Engineer: The target is a DUF6924 domain-containing protein from Nocardioides.

Target sequence: MDLDRIARHFSDGAMPLIRTDFSSDEGWQRLVGEVTKDSDGGDGEWYTPNLQPLSDRDFEGTTAETLATAWPRDSHGYVVLADSRSLQEAMAGGEVTVVFVDLCAEDEDAELGELYGNSFRCVAGEVASVEANLSIANVDFSEFAGSADHDGVLRGF

Starting minibinder: NIFNVIIRIFIIKIRILIIILRNKNFSRILYRKLRRKKRQYKRVYRRFKRIYNRFYRRGNRRLRRLVRRILRQIRVIIELIERILRAYRRRRRR

The predicted pose of the binder on its target:
Amino acid sequence: MDLDRIARHFSDGAMPLIRTDFSSDEGWQRLVGEVTKDSDGGDGEWYTPNLQPLSDRDFEGTTAETLATAWPRDSHGYVVLADSRSLQEAMAGGEVTVVFVDLCAEDEDAELGELYGNSFRCVAGEVASVEANLSIANVDFSEFAGSADHDGVLRGF
Amino acid sequence: NIFNVIIRIFIIKIRILIIILRNKNFSRILYRKLRRKKRQYKRVYRRFKRIYNRFYRRGNRRLRRLVRRILRQIRVIIELIERILRAYRRRRRR
Repeated sequence: MDLDRIARHFSDGAMPLIRTDFSSDEGWQRLVGEVTKDSDGGDGEWYTPNLQPLSDRDFEGTTAETLATAWPRDSHGYVVLADSRSLQEAMAGGEVTVVFVDLCAEDEDAELGELYGNSFRCVAGEVASVEANLSIANVDFSEFAGSADHDGVLRGF
Repeated sequence: NIFNVIIRIFIIKIRILIIILRNKNFSRILYRKLRRKKRQYKRVYRRFKRIYNRFYRRGNRRLRRLVRRILRQIRVIIELIERILRAYRRRRRR
């Protein structure tokens, strides 16, 4: 897997939704449907959130931590992970969650509370809004992470 | 839709920040925040530039003018931030 090529592809455009569990193709399909079903940005809209599914076995078992270690530091982007919990939730038919990962923060941003490799879990219904606000710098990653509920899940900002 | 609201908020924030920054001396505390904001707005500029180029090819004059206005405002705030950062660095001789 050429992470430099993948990171370059997503750095200026789409935010990747990376599959990390390959035990259930149906779970993955349901998860993608839940995350993308509320997007509203047909051809007439000038701004469209651009979350792009990526299903590649080379990412099996990837976590926020392992991704942050390997990801090119000059890409300055964000990533969304669909992990085993995400797929199990999608199969169960209840609340579905995914993981946002900060691959954009610089070392000096740590003094402001913005940490490279930081992550938070987010309900599928909020993903489009979080993606859009991060992509245009309306909201800092740490602000979303700090707004998570007591169980660590962001359900509204 | 929600995305149009998000973009409208962005435009308002940029306009307000420009006004505030034009008439203010800045503290050490804000220096770090402005360095981060400059990097963020440079990335946002590239994103809107790609959108502008898409509308240019498609001939959507109305939306193209809107995105060009957004690009100009982003450019203004970036330049203003850089001037403030340069002035702050000069005051902090070592």

Analyst: Nothing here is measured; every structure and every effect on binding is a model's prediction.

Engineer: The first design makes the binder replacements Ile7Leu and Val44Leu. Ile7 rests on the target's Trp46, and Val44 on its Ile136. How does predicted binding compare with the starting parent?

Analyst: It is predicted to be weaker. Leu44 still meets Ile136, but Leu7 finds no lasting partner. The binder shifts, and its Ile6 and Phe10 lose contact with the target's Asn138. Leucine branches farther from the backbone than either original residue, which may disturb the fit. The parent stays.

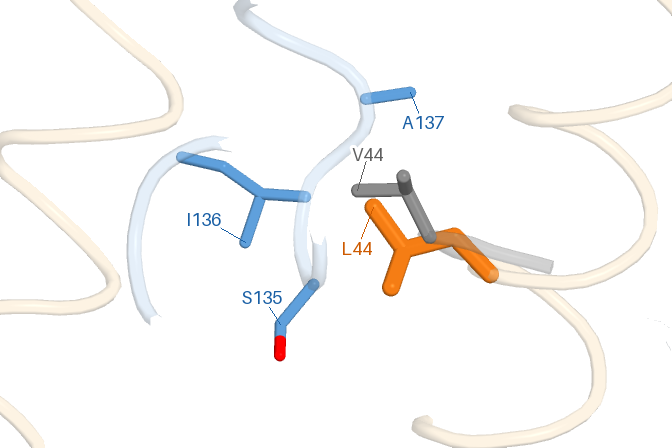
Val44Leu beside the target's Ile136, with the old side chain gray, the new one orange and target residues blue. Here and below, any dashes link polar atoms that lie close in one sampled model; the text follows the consensus of the predictions, so the two can differ.

Engineer: Next are Phe10Trp and Arg36His. Phe10 lies against the target's Ile136 and Asn138, while Arg36 touches its Leu112 and forms salt bridges with Asp109, Glu114 and Asp140. Tighter, looser or the same?

Analyst: Much looser, by prediction, with no reliable bound arrangement to inspect. Tryptophan may be too bulky, and short, mostly neutral histidine is a poor substitute for arginine among acids. Either could be responsible.

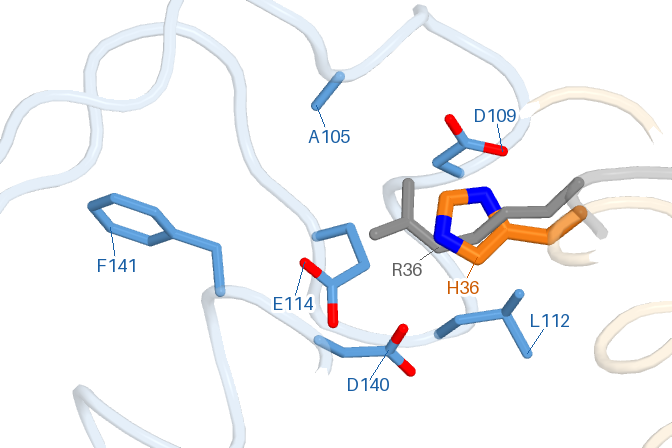
Arg36His with the target's Asp109, Leu112, Glu114 and Asp140.

Engineer: Would Lys13Ser with Arg43Gln improve on the parent? Lys13 hydrogen-bonds to the backbone of the target's Asn138, and Arg43 leans on its His76.

Analyst: No, a large setback is predicted. Gln43 keeps His76, but Ser13 makes no stable contact, and the binder moves, taking its Phe10 off the target's Ile136. Serine is probably too short, and both replacements remove positive charge facing an acidic target.

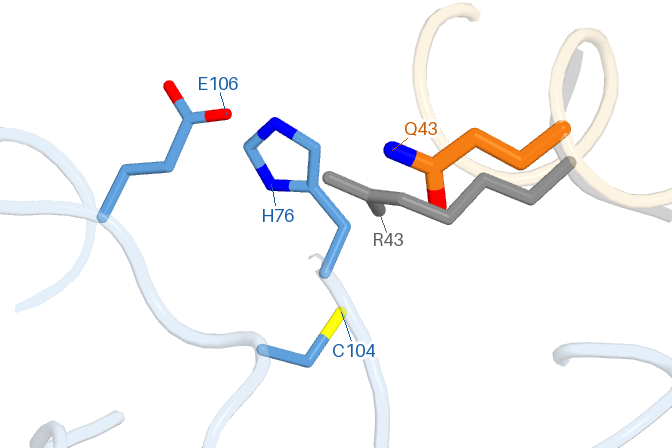
Arg43Gln near the target's His76, Cys104 and Glu106.

Engineer: Take Phe3Met with Arg36Ser. Phe3 sits against the target's Ser39, Tyr47, Pro49 and Ala132, and Arg36 in the acidic cluster. Does this retain, exceed or fall short of the parent's binding?

Analyst: It falls short in the prediction. Met3 settles on nothing, and Ser36 only hydrogen-bonds to the target's Asp109. The binder's Lys33 and Lys37 pair with Asp140 instead, apparently without making up for the lost arginine and aromatic ring.

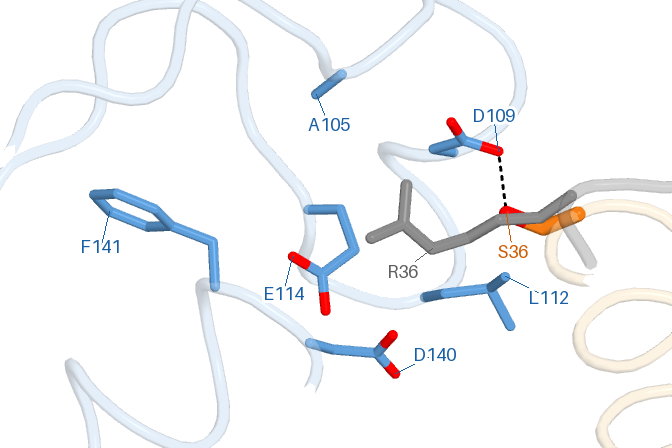
Arg36Ser with the target's Asp109, Glu114 and Asp140.

Engineer: How does a design with Arg46Lys and Ile70Val bind? The binder's Arg46 has no regular partner, and Ile70, on the third helix, touches the target's Trp46.

Analyst: More weakly than the parent, the model predicts. Neither new residue holds a target contact. Valine is a carbon shorter than isoleucine, so losing reach to Trp46 is a plausible cause, though the lysine may contribute.

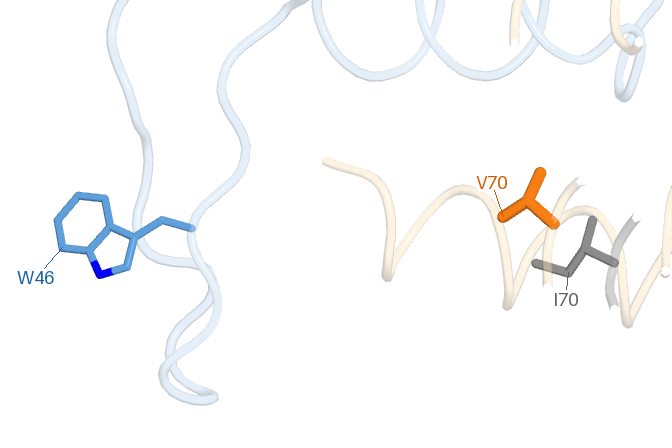
Ile70Val and the target's Trp46.

Engineer: What is the verdict on Arg47Met with Ile78Leu? Arg47 hydrogen-bonds to the backbone of the target's Gly13, and Ile78 makes no persistent contact.

Analyst: Tighter, as modelled, so this becomes the parent. Met47 gives up the hydrogen bond and nestles against the target's Tyr47 and Ile136, while Leu78 stays off the target. A flexible, nonpolar side chain probably suits that hydrophobic patch, although the leucine could help indirectly.

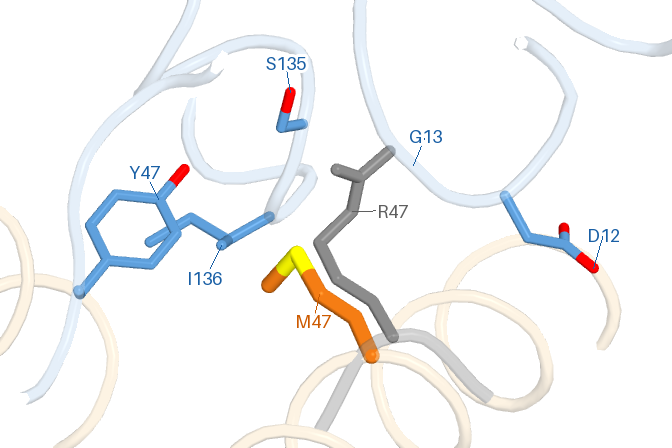
Arg47Met with the target's Gly13, Tyr47 and Ile136.

Engineer: Would adding Ile18Arg and Ile29Arg improve the new parent? Neither isoleucine engages the target consistently.

Analyst: Yes, an improvement is predicted, and both are carried forward. Arg29 lies against the target's Leu112, while Arg18 remains free. The binder shifts: its Phe3 leaves Pro49 and Ala132, but its Ile6 gains Ile136, and its Ile9 and Lys13 make new contacts with Asn138. Extra positive charge may suit this acidic target, though neither arginine forms a salt bridge and their effects cannot be separated.

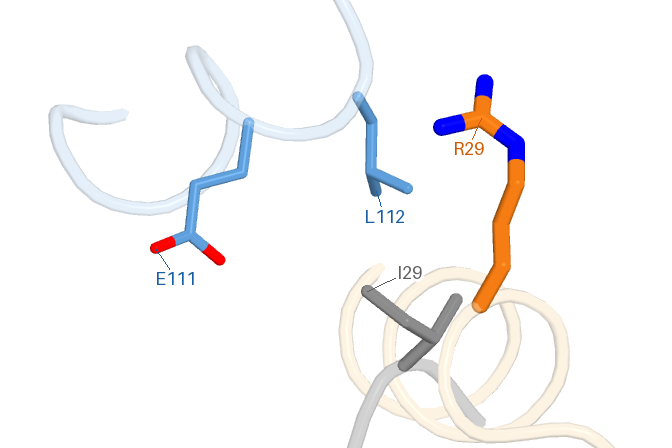
Ile29Arg beside the target's Glu111 and Leu112.

Engineer: Now Val5Ile and Lys37Arg. Val5 has no steady partner; Lys37 pairs with the target's Asp140 and hydrogen-bonds to its Ala137 backbone. Does binding hold, rise or fall?

Analyst: It is expected to hold about level, so the parent stays. Ile5 reaches the target's Gly41 and Tyr47, and Arg37 keeps the salt bridge but drops the hydrogen bond. Either positive residue seems adequate here, and the added packing brings no evident gain.

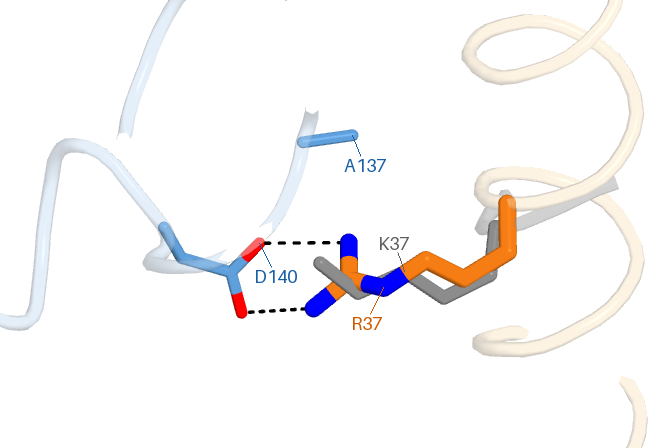
Lys37Arg with the target's Ala137 and Asp140.

Engineer: Ile6Lys comes with Lys37Gln. Ile6 rests on the target's Ile136, and Lys37 holds its Ala137 and Asp140. How does this design compare?

Analyst: Its predicted binding is weaker. Lys6 still touches Ile136 and gains a salt bridge to the target's Glu131, but Gln37 loses Asp140 and only grazes Ala137. The binder's Lys13 also loses contacts with Asn138. The cost may come from neutralizing position 37, from putting charge beside a hydrophobic residue, or both.

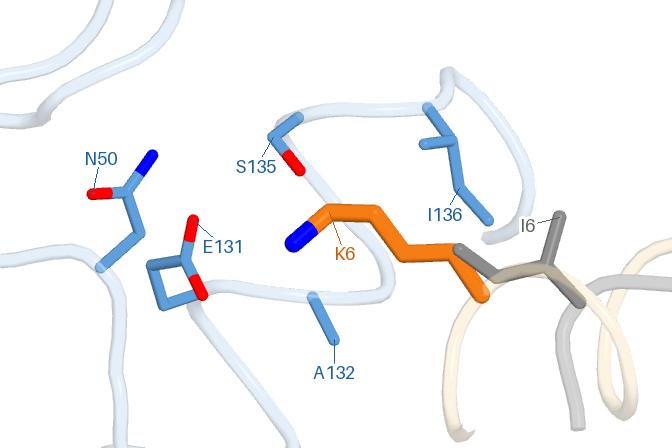
Ile6Lys near the target's Glu131 and Ile136.

Engineer: And Lys37Arg paired with Ile9Val? Ile9 touches the target's Ile136 and Asn138, and Lys37 again starts on Ala137 and Asp140. Tighter, looser or the same?

Analyst: About the same, by prediction, and neither is kept. Val9 retains only Asn138, and Arg37 only Asp140. The binder's Arg36 also loses its salt bridge to Glu114. Those losses appear tolerable, and preserving the charge at 37 again fits with preserved binding.

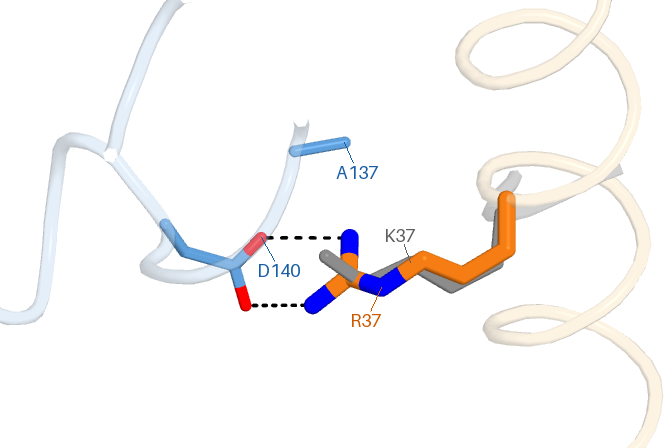
Lys37Arg alongside the target's Ala137 and Asp140.

Engineer: Would Arg32His with Arg36His be a step up? Arg32 pairs with the target's Glu111 and covers Leu112, and Arg36 bridges its Asp109, Glu114 and Asp140.

Analyst: No, the model predicts a setback. His32 only brushes its old partners. His36 hydrogen-bonds to Asp109 and touches Leu112, but neither histidine forms a salt bridge. New hydrogen bonds from the binder's Gln40 and Arg43 seemingly cannot replace that charge pairing.

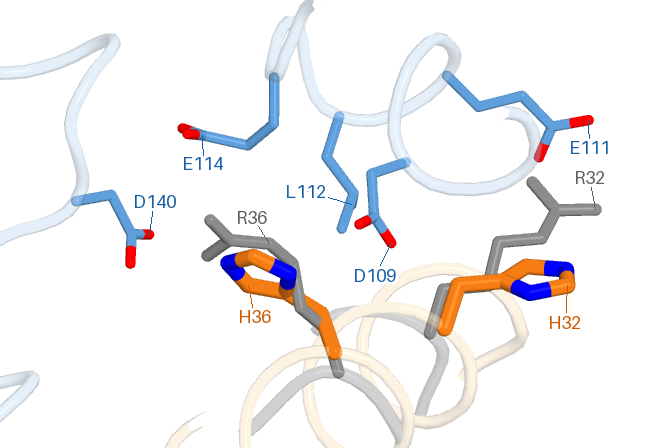
Arg36His and Arg32His with the target's Asp109, Glu111, Glu114 and Asp140.

Engineer: Consider Asn4Arg with Arg62Ser, where neither original residue has a stable target contact. Does this match, exceed or fall short of the parent?

Analyst: It roughly matches it in the prediction, so the parent stands. Arg4 just skims the target's Glu45, and Ser62 remains unengaged. Moving a charge between peripheral positions appears to matter little.

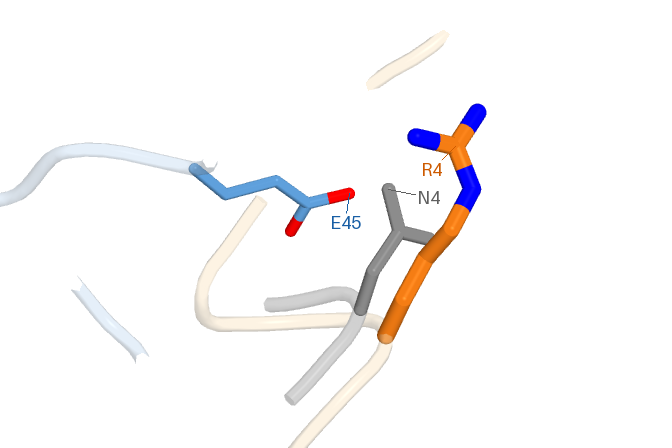
Asn4Arg and the target's Glu45.

Engineer: How does Asn4Arg bind when combined with Asn1Ser? Neither asparagine holds on to the target.

Analyst: Much as the parent does, according to the model. Ser1 makes a backbone hydrogen bond to the target's Glu45, while Arg4 has no lasting partner. A bond at an exposed, probably mobile chain end may be worth little. Neither replacement is kept.

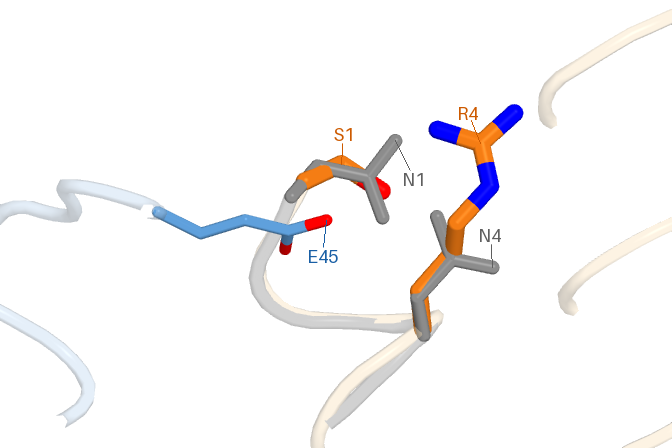
Asn1Ser and Asn4Arg near the target's Glu45.

Engineer: What is your verdict on Arg32Met with Val44Tyr? Arg32 engages the target's Glu111 and Leu112, and Val44 sits on its Ile136.

Analyst: Far looser, as predicted by the model. Met32 keeps the packing but loses the salt bridge. Tyr44 spreads over the target's Ser135, Ile136 and Ala137 and hydrogen-bonds to the Leu134 and Ser135 backbone. Yet the binder's Phe48 comes off Ile136, and its Tyr41 loses a hydrogen bond to Ala137. The large ring may crowd its neighbors, compounding the lost charge.

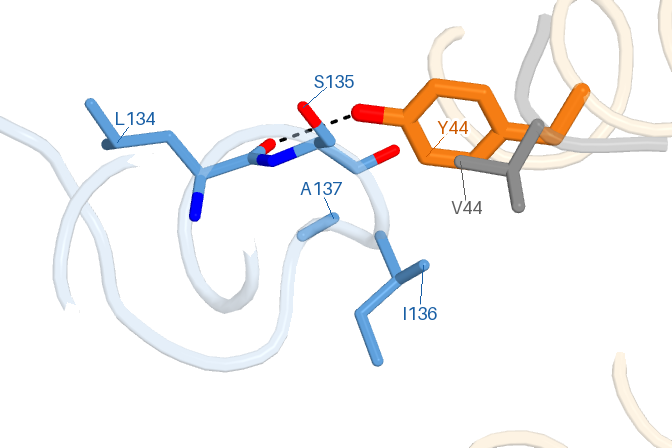
Val44Tyr with the target's Leu134, Ser135, Ile136 and Ala137.

Engineer: Would Phe10Ile with Arg36Val give a better binder? Phe10 rests on the target's Ile136, and Arg36 spans its Asp109, Leu112, Glu114 and Asp140.

Analyst: No, it is a large predicted setback. Ile10 no longer reaches the target reliably. Val36 touches Asp109 and Leu112 but cannot form salt bridges. Both hydrophobic cover and charge pairing are lost, and each probably contributes.

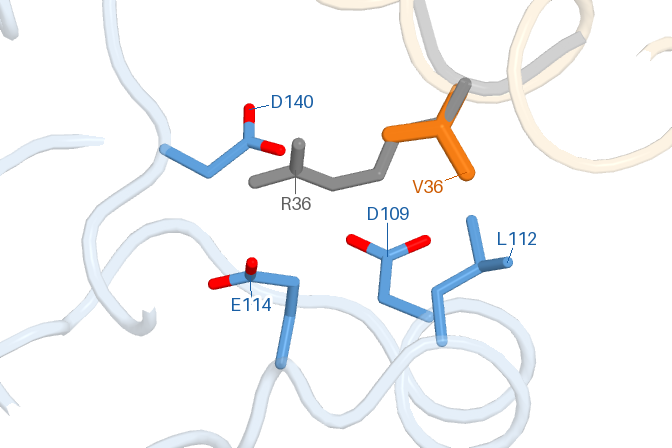
Arg36Val with the target's Asp109, Leu112, Glu114 and Asp140.

Engineer: Take Ile9Met with Arg54Gln. Ile9 contacts the target's Ile136 and Asn138, while Arg54 has no fixed partner. Is the parent's binding retained, exceeded or missed?

Analyst: The design is predicted to fall short. Met9 only grazes those residues, and Gln54 stays unengaged. The binder's Arg36 loses its salt bridge to Glu114, but that was tolerated earlier. Since valine was acceptable at 9, a compact, branched side chain may fit best, though the charge lost at 54 could also matter.

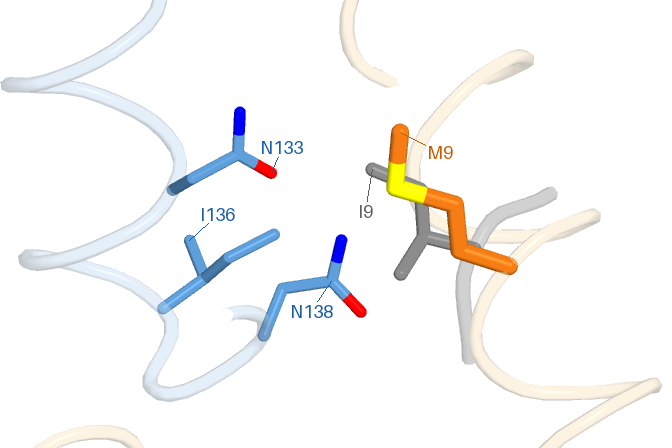
Ile9Met near the target's Asn133, Ile136 and Asn138.

Engineer: Which design comes out best overall?

Analyst: The parent carrying Arg47Met, Ile78Leu, Ile18Arg and Ile29Arg. It is predicted to bind far better than the start, with a confidently modelled interface.

Final sequence: NIFNVIIRIFIIKIRILRIILRNKNFSRRLYRKLRRKKRQYKRVYRMFKRIYNRFYRRGNRRLRRLVRRILRQIRVILELIERILRAYRRRRRR

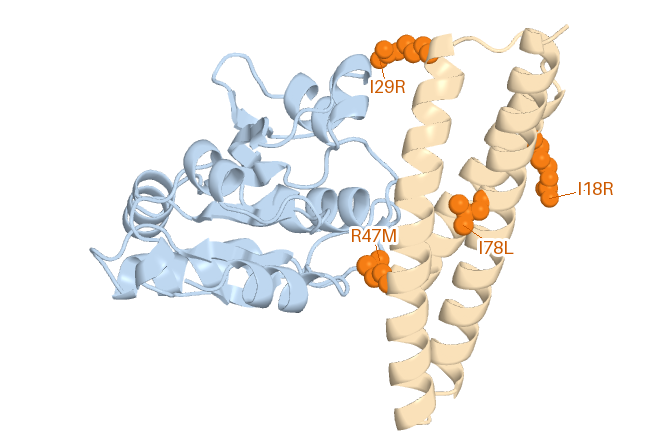
The whole final complex, with the target pale blue, the binder pale orange and side chains that differ from the start as orange spheres.

Engineer: So what does this target want from a binder?

Analyst: The predictions favor nonpolar cover around the target's Ile136, supplied by the binder's Ile6, Ile9, Phe10, Val44 and Phe48, with Met47 now against the neighboring Ser135. Size seems to matter: phenylalanine at 10, and compact, branched residues at 9 and 44. A long donor at binder position 13 reaches the target's Asn138.

They also favor long, positive side chains along the second helix. The binder's Arg32, Arg35, Arg36, Arg39 and Arg43 meet the target's acids from Glu106 to Glu114, lysine or arginine at 37 pairs with Asp140, and Arg29 helps cover Leu112.

The predictions argue against removing charge at binder positions 32, 36 and 37, shortening 13 or enlarging 44, while extra contacts near the amino terminus offer little. Because replacements came in pairs, these preferences for individual positions remain inferences.